Fitting a nanobody to a HicA family toxin

An exposed protein strand poses a mixed chemical problem: its backbone needs hydrogen-bond partners, while its side chains may be oily, polar or charged within a few steps of one another. The site considered here, on a type II toxin-antitoxin system HicA family toxin from Anaerolineae, combined such strands with neighbouring helices and loops. The binder was a nanobody of 120 residues. All structures and binding effects described here were computed, and none was measured.

Target sequence: MPKLRRLNGLDLVRIFEQFGFVVIRIRGSHHVLRRSSKVLHADGTVHEETQTVNIPVHGAKPLGSGLLKRIYRESSLYLSEDDLRTHFYSD

Starting nanobody: QVQLQESGGGLVQAGGSLRLSCAASGSTFSIIMMGWYRQAPGKEREFVAGILRNGAAAYADSVKGRFTISRDNDTVYLQMNSLKPEDTAVYYCAALTSRIFFSPGLPAYWGQGTQVTVSS

Folding the sequences together gives this model.
Amino acid sequence: MPKLRRLNGLDLVRIFEQFGFVVIRIRGSHHVLRRSSKVLHADGTVHEETQTVNIPVHGAKPLGSGLLKRIYRESSLYLSEDDLRTHFYSD
Amino acid sequence: QVQLQESGGGLVQAGGSLRLSCAASGSTFSIIMMGWYRQAPGKEREFVAGILRNGAAAYADSVKGRFTISRDNDTVYLQMNSLKPEDTAVYYCAALTSRIFFSPGLPAYWGQGTQVTVSS
Repeated sequence: MPKLRRLNGLDLVRIFEQFGFVVIRIRGSHHVLRRSSKVLHADGTVHEETQTVNIPVHGAKPLGSGLLKRIYRESSLYLSEDDLRTHFYSD
Repeated sequence: QVQLQESGGGLVQAGGSLRLSCAASGSTFSIIMMGWYRQAPGKEREFVAGILRNGAAAYADSVKGRFTISRDNDTVYLQMNSLKPEDTAVYYCAALTSRIFFSPGLPAYWGQGTQVTVSS
């Protein structure tokens, strides 16, 4: 069974940077990352829409598994779960 | 859980036409958008055209006016007219589980690809 990796906040920042996210702001311990994507709307128009993820960074301290799973689950709405799984889980 | 069957690729002279088709089967309830992407040797896969169930469509600027995407239920077609050598690529059918069609890590099921070669 795949095992959830022990990832710290900087590990997550690097993972999301691979998906086109950029750190736009640091608020206390939280890094705010954002990217733009193109979305086709039902009226035939194309819009640029953003996704934002907030990542707490506490040095080398790993994120708790609950928060890590929450970030994974929320990101799978706009990222390939297969690609995310390789970063979050080991074989 | 979703299988894609592509057909219609081949070799054609510049200025010619080809029609690609792709049928989706399996658990198709999650499919939001269907479309075509292409990858030329040494390049990254790029968006070509995509279409929603209601017929709304988007095209890459490089193919607007030459390519037409259409959809009949879970089958998508790409009519490619006025083909250029620059259109030479492996064309991949995609069944996307979102309306996001241009970003890294795209949530999609992919076909095996069909070669389109346009000779000068």

Residues are numbered sequentially along each chain, not by an antibody numbering scheme. In the starting model, the nanobody's third binding loop, CDR3, ran along the target strand bearing Lys38, Val39 and Leu40, and reached over to Phe19, Tyr78 and Leu79. Residues of CDR1 and CDR2 gathered around the target's Leu40. Each round mutated the running best, and mutations were carried forward only when the variant outranked it.

Round 1 changed isoleucine 100 to valine, at a CDR3 position that rested against the target's Tyr78. The predicted annotation for this mutation was affinity-reducing. Valine only grazed the target's Ser37, Lys38, Val39 and Gln51, although the binder's Arg99 gained a hydrogen bond to the backbone of target Leu40. One carbon shorter, valine probably could not reach the tyrosine ring.

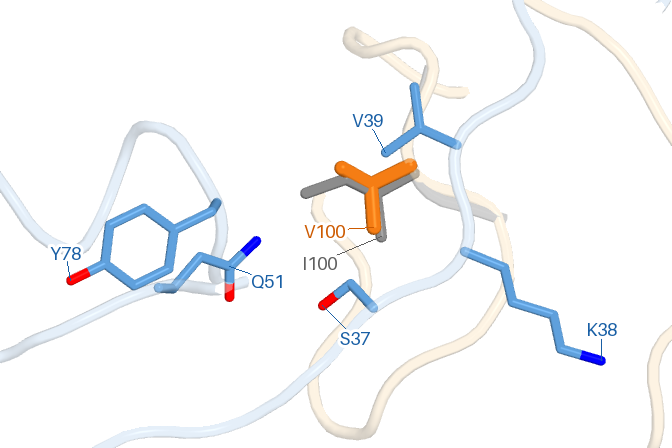
Isoleucine 100 to valine, with the old side chain in gray, the new one in orange, and target residues including Lys38 and Tyr78 in blue. The close-ups each come from a single predicted structure, whose polar contacts are dashed; only those that persist from model to model count as bonds in the text.

Round 2 combined alanine 58 to glycine in CDR2 with leucine 106 to valine in CDR3. The alanine had lain against the target's Leu40, and the leucine had brushed its Ser80. What the pair produced was much weaker predicted binding. No reliable docking arrangement emerged, so although both mutations removed hydrophobic surface, neither could be singled out.

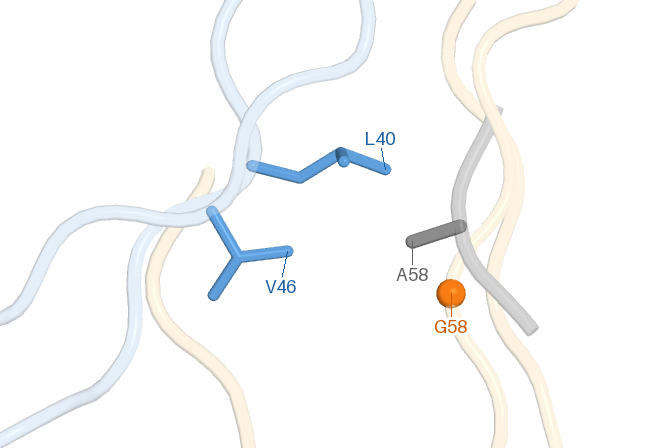
Alanine 58 to glycine, beside target Leu40 and Val46.

Round 3 changed serine 103 to glutamine and proline 107 to arginine, both in CDR3. The serine had hydrogen-bonded to the target's Arg35, and the proline had sat on its Tyr78 and Leu79. The pair appeared detrimental to predicted binding. Gln103 bonded to both Arg35 and Ser37, Arg107 formed a salt bridge with target Asp83, and Arg99 again gained a bond to the Leu40 backbone. However, the proline's packing disappeared, as did that of the binder's Ile100 on Tyr78. The new polar contacts apparently did not repay the lost nonpolar ones.

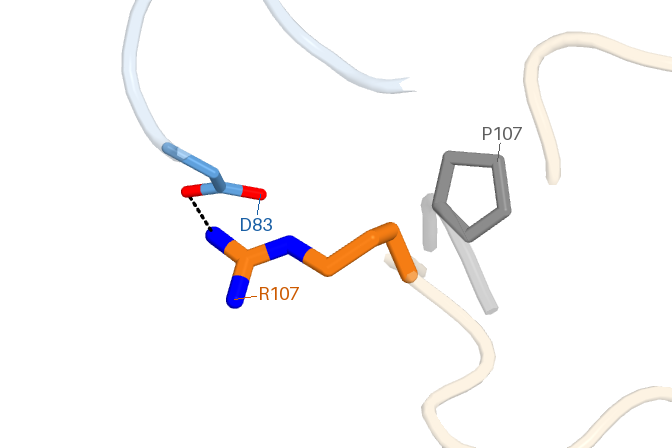
Proline 107 to arginine near target Asp83, with the old binder laid onto the new pose.

Round 4 changed serine 98 to isoleucine and leucine 106 to isoleucine. These CDR3 residues had made only glancing contact with the target's Leu77 and Ser80, respectively. The computed annotation was roughly affinity-neutral, and the starting design remained the running best. The nanobody docked differently, with Ile98 skimming target Lys38 and Ile106 skimming Thr45, so the result said little about either side chain in the original arrangement.

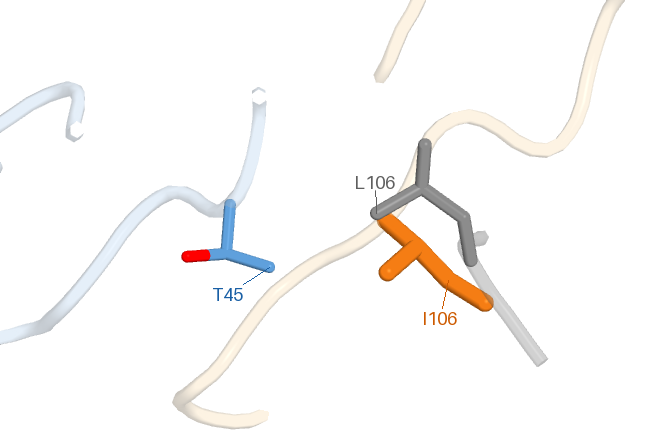
Leucine 106 to isoleucine near target Thr45, with the old binder laid onto the new pose.

Round 5 paired serine 98 to glutamate with phenylalanine 102 to leucine. Ser98 had lain at the edge of the target's Leu77, while Phe102, also in CDR3, had leaned on target Lys38 and shared a backbone hydrogen bond with it. What these mutations produced in the model was essentially unaltered binding, and neither was kept. In a changed pose, Glu98 formed a salt bridge with Lys38 and Leu102 held no lasting contact. The gain and loss may have offset each other.

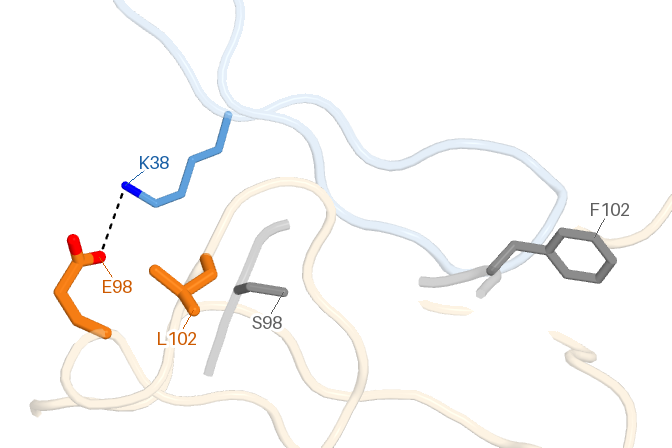
Phenylalanine 102 to leucine and serine 98 to glutamate near target Lys38, with the old binder laid onto the new pose.

Round 6 changed phenylalanine 102 to aspartate on its own, again replacing the ring that lay against target Lys38. This mutation appeared highly beneficial to predicted binding, and the variant became the running best. Asp102 nestled against the target's Ser37 and Lys38 and hydrogen-bonded to the Lys38 backbone, while the binder's Ser103 gained a bond to Ser37. A short carboxylate can accept a hydrogen bond from a backbone NH and probably suited the positively charged surroundings, although no salt bridge was seen.

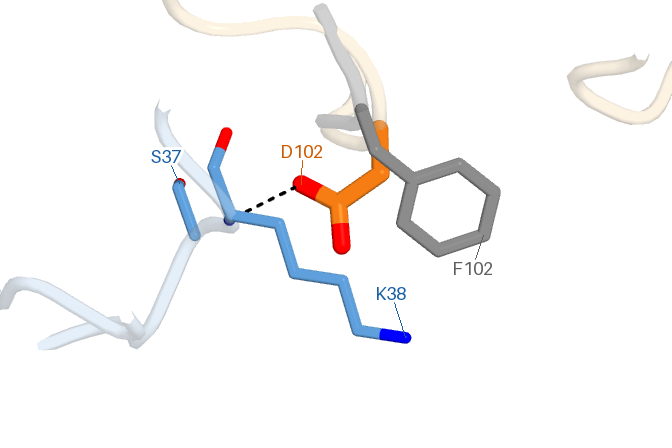
Phenylalanine 102 to aspartate, beside target Ser37 and Lys38.

Round 7 changed arginine 99 to tyrosine. This CDR3 arginine had lain along the target's Val39 and Leu40, pairing backbone to backbone with the latter. The predicted annotation was strongly affinity-reducing. The nanobody shifted, and Tyr99 found no stable contact. A rigid ring perhaps could not follow the strand as arginine's flexible chain had.

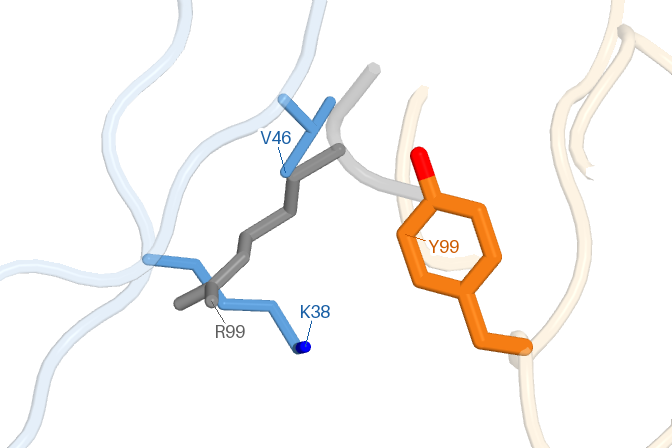
Arginine 99 to tyrosine near target Lys38 and Val46, with the old binder laid onto the new pose.

Round 8 changed phenylalanine 101 to lysine in CDR3. The phenylalanine had covered the target's Lys38, Val39, Leu40 and Val46 and made a backbone hydrogen bond with Lys38. What the mutation produced was far weaker modelled binding. The pose changed, leaving Lys101 without a persistent partner. A positive charge was probably unwelcome on a largely nonpolar patch next to another lysine.

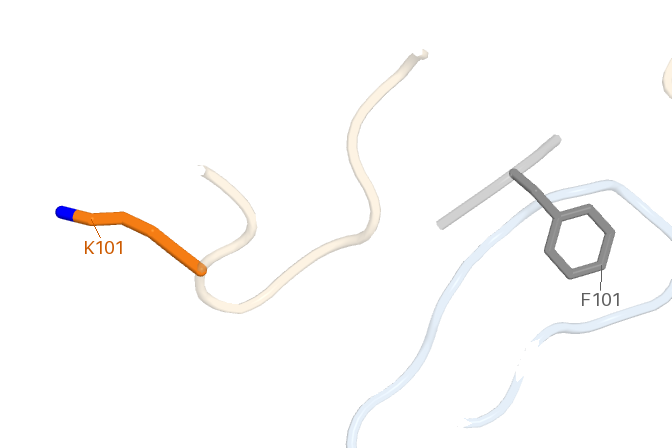
Phenylalanine 101 to lysine, with the old binder laid onto the new pose.

Round 9 enlarged two CDR2 residues, changing asparagine 54 to tryptophan and alanine 58 to tyrosine. The asparagine had hydrogen-bonded to the backbone of target Ala42, and the alanine had touched Leu40. The pair appeared harmful to computed binding. Tyr58 reached both Leu40 and Val46, but Trp54 made no sustained contact, and the binder's Asp102 lost its packing on target Ser37. The missing hydrogen bond or the added bulk could have been responsible.

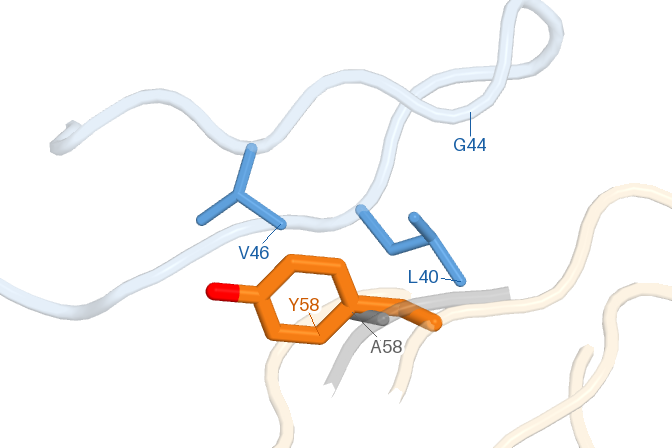
Alanine 58 to tyrosine, beside target Leu40, Gly44 and Val46.

Round 10 changed glycine 50 to glutamine in CDR2 and proline 104 to isoleucine in CDR3. The glycine had scarcely reached the target's Leu40, while the proline had rested on its Phe19 and bonded through the backbone to Arg35. The computed annotation was sharply affinity-reducing. The variant could not be docked with confidence. Either a polar amide beside Leu40 or the loss of proline's constraint on the loop might explain this.

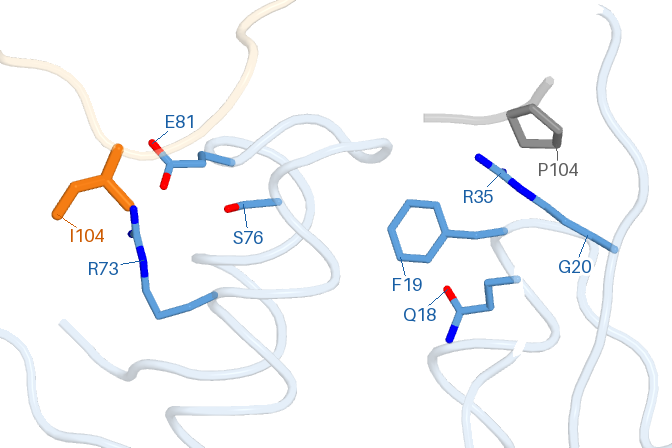
Proline 104 to isoleucine near target Phe19 and Arg35, with the variant laid onto the earlier design's pose.

Round 11 combined glycine 50 to methionine with phenylalanine 101 to isoleucine. Gly50 had been on the fringe of target Leu40, and Phe101 had spanned Lys38, Val39, Leu40 and Val46. What the pair produced was tighter predicted binding, so both mutations joined Asp102 in the running best. Met50 now pressed against Leu40. Ile101 kept the backbone bond and the packing with Lys38 but gave up the ring's other contacts, and the binder's Arg99 no longer packed on Leu40. Methionine may have taken over the covering of that leucine, though the two contributions were not separated.

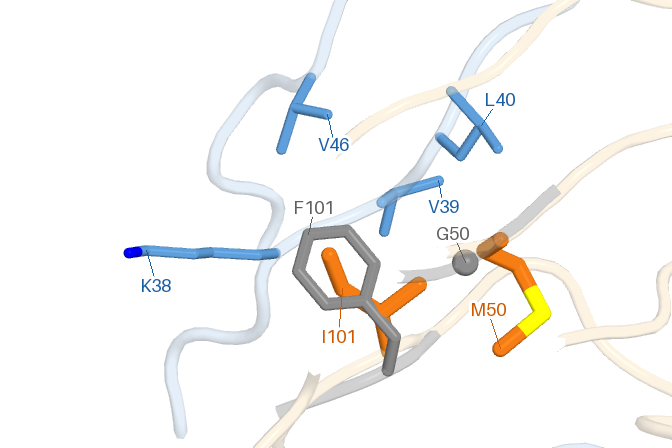
Phenylalanine 101 to isoleucine and glycine 50 to methionine, beside target Lys38, Val39, Leu40 and Val46.

Round 12 changed leucine 52 to phenylalanine and serine 98 to lysine. Leu52, in CDR2, had been seated against target Leu40, and Ser98 had just reached Leu77. The pair appeared severely detrimental to predicted binding. No dependable pose was found. Crowding around Leu40 and extra positive charge facing a basic strand were both possible causes.

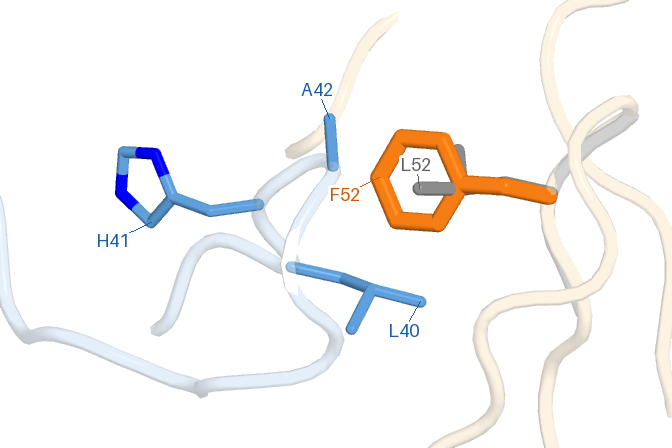
Leucine 52 to phenylalanine near target Leu40, His41 and Ala42, with the variant laid onto the earlier design's pose.

Round 13 tested leucine 106 to valine alone, at the position that lightly touched target Ser80. The predicted annotation was strongly affinity-reducing. Valine made the same faint contact, so the interface did not explain the loss. The leucine may have supported the shape of CDR3, and this mutation could also have contributed to the result of round 2.

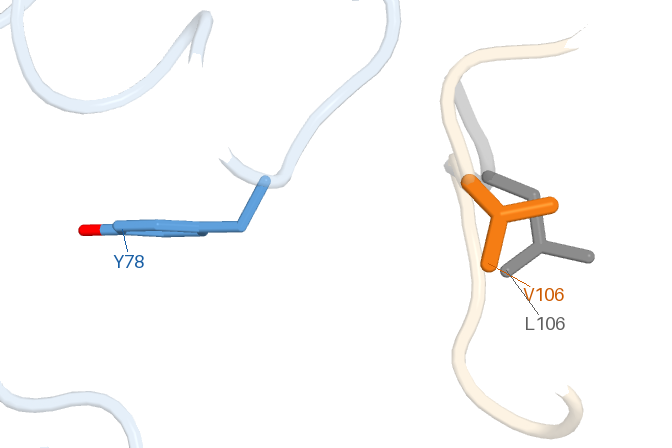
Leucine 106 to valine, shown with target Tyr78.

Round 14 changed glycine 105 to aspartate and proline 107 to valine. In CDR3, the glycine had shared a backbone hydrogen bond with target Ser80, and the proline had lain on Tyr78 and Leu79. What they produced was much weaker computed binding. Asp105 merely brushed target Phe19, and Val107 had no regular contact. The binder also lost the contacts of Met50 with Leu40, Ser103 with Ser37 and Pro104 with Phe19. Such scattered losses suggested a distorted loop, plausible given the distinctive backbone preferences of glycine and proline.

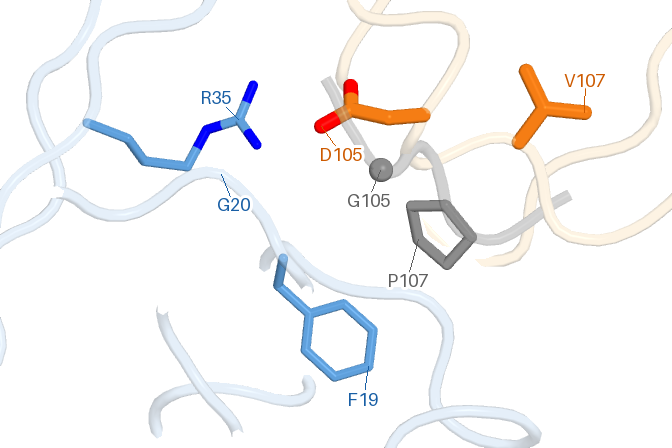
Glycine 105 to aspartate and proline 107 to valine near target Phe19, Gly20 and Arg35, with the old binder laid onto the new pose.

Round 15 changed alanine 58 to serine, where a methyl group had met target Leu40. The mutation appeared unfavorable to predicted binding. Serine still lay against the leucine, but its hydroxyl gained no hydrogen bond to the target. The likely cost was taking a polar group away from water without compensation.

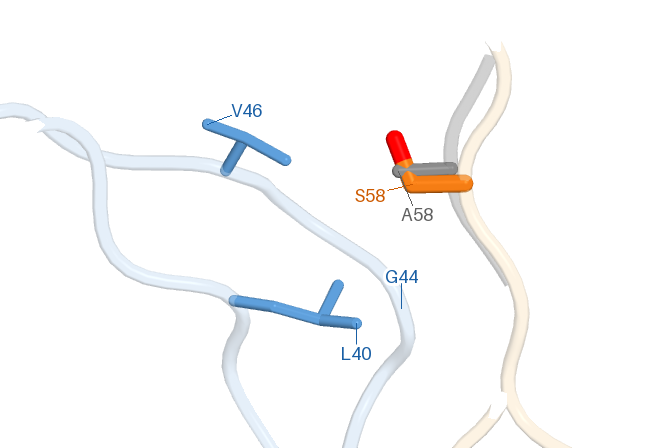
Alanine 58 to serine, beside target Leu40, Gly44 and Val46.

Round 16 changed aspartate 102 to glutamine. The aspartate had rested on target Lys38 and hydrogen-bonded to its backbone. The modelled annotation was affinity-reducing. Gln102 still packed there but bonded through its own backbone, as phenylalanine once had, and the binder's Ser103 gained a bond to target Arg35. This supported a preference for the short, charged side chain over a polar one in general.

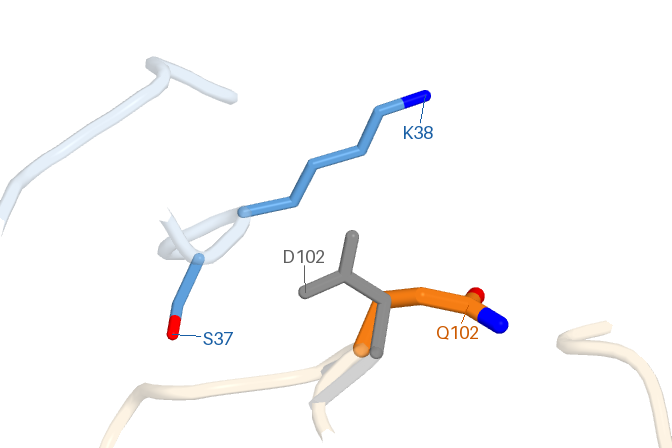
Aspartate 102 to glutamine, beside target Ser37 and Lys38.

Round 17 paired alanine 57 to serine in CDR2 with proline 107 to glutamine. The alanine had hardly touched target Gly44, whereas the proline had leaned on Tyr78 and Leu79. What the pair produced was far weaker predicted binding. No trustworthy pose resulted. The proline's larger share of the interface made its loss the likelier cause, though this was not tested alone.

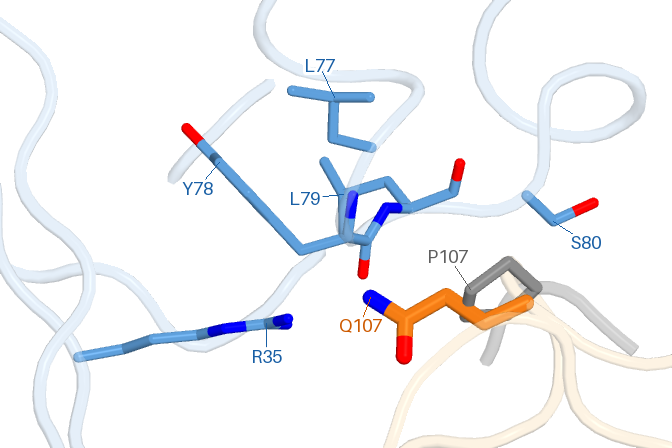
Proline 107 to glutamine near target Tyr78 and Leu79, with the variant laid onto the earlier design's pose.

Round 18 changed methionine 50 to glycine and proline 107 to glycine, removing the side chains that met target Leu40 and the Tyr78 and Leu79 pair, respectively. These mutations appeared very damaging to computed binding. The model settled on no convincing arrangement, perhaps because two hydrophobic contacts went at once and the loop became more flexible.

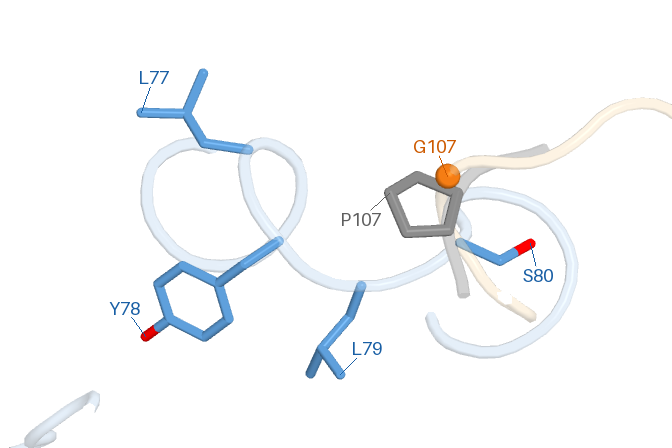
Proline 107 to glycine near target Tyr78 and Leu79, with the variant laid onto the earlier design's pose.

Round 19 tried isoleucine 100 to valine in the current running best, where the isoleucine lay against target Ser37 as well as Tyr78. The predicted annotation was affinity-reducing. As in round 1, valine only skimmed Ser37, Lys38, Val39 and Gln51. The same result in two backgrounds strengthened the inference that reach toward Tyr78 mattered.

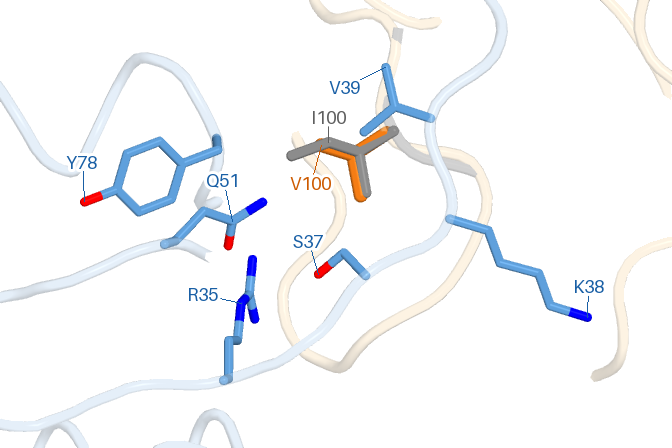
Isoleucine 100 to valine, among target residues including Ser37, Lys38 and Tyr78.

The best design overall was that of round 11, carrying glycine 50 to methionine, phenylalanine 101 to isoleucine and phenylalanine 102 to aspartate. It was predicted to bind far better than the starting nanobody, with moderate confidence in the modelled interface.

Final nanobody: QVQLQESGGGLVQAGGSLRLSCAASGSTFSIIMMGWYRQAPGKEREFVAMILRNGAAAYADSVKGRFTISRDNDTVYLQMNSLKPEDTAVYYCAALTSRIIDSPGLPAYWGQGTQVTVSS

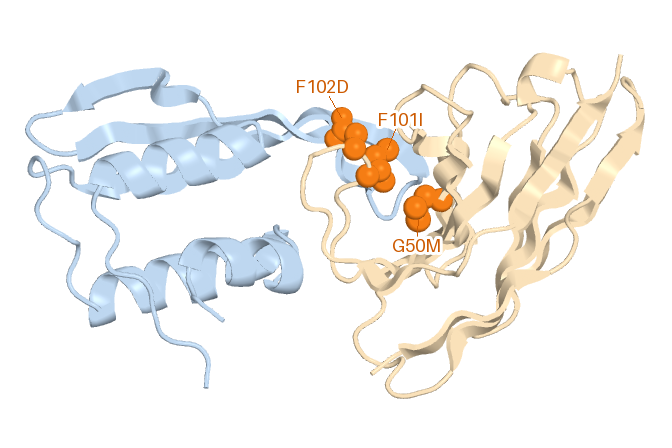
The whole final complex, with the target in pale blue, the binder in pale orange and the side chains that differ from the start as orange spheres.

The predictions favored a binder that surrounded the target's Leu40 with nonpolar side chains, here Met33, Met50, Leu52 and Ala58, with Asn54 bonding to the target backbone at Ala42. Along the target strand, they favored Arg99 and a hydrophobic residue at 101 pairing with the backbone, aspartate at 102 beside Lys38, and Ser103 bonding to Ser37. Toward the target's helices, they favored the reach of Ile100 to Tyr78 and an intact run of Pro104, Gly105, Leu106 and Pro107 across Phe19, Tyr78, Leu79 and Ser80, although the prolines and glycine were only ever mutated alongside other residues.

The predictions argued against tyrosine at 99, lysine at 101, a hydroxyl at 58 and shortening to valine at 100 or 106. Less directly, they discouraged bulky additions at 52 and 54 and trading the packing of Pro107 for polar contacts.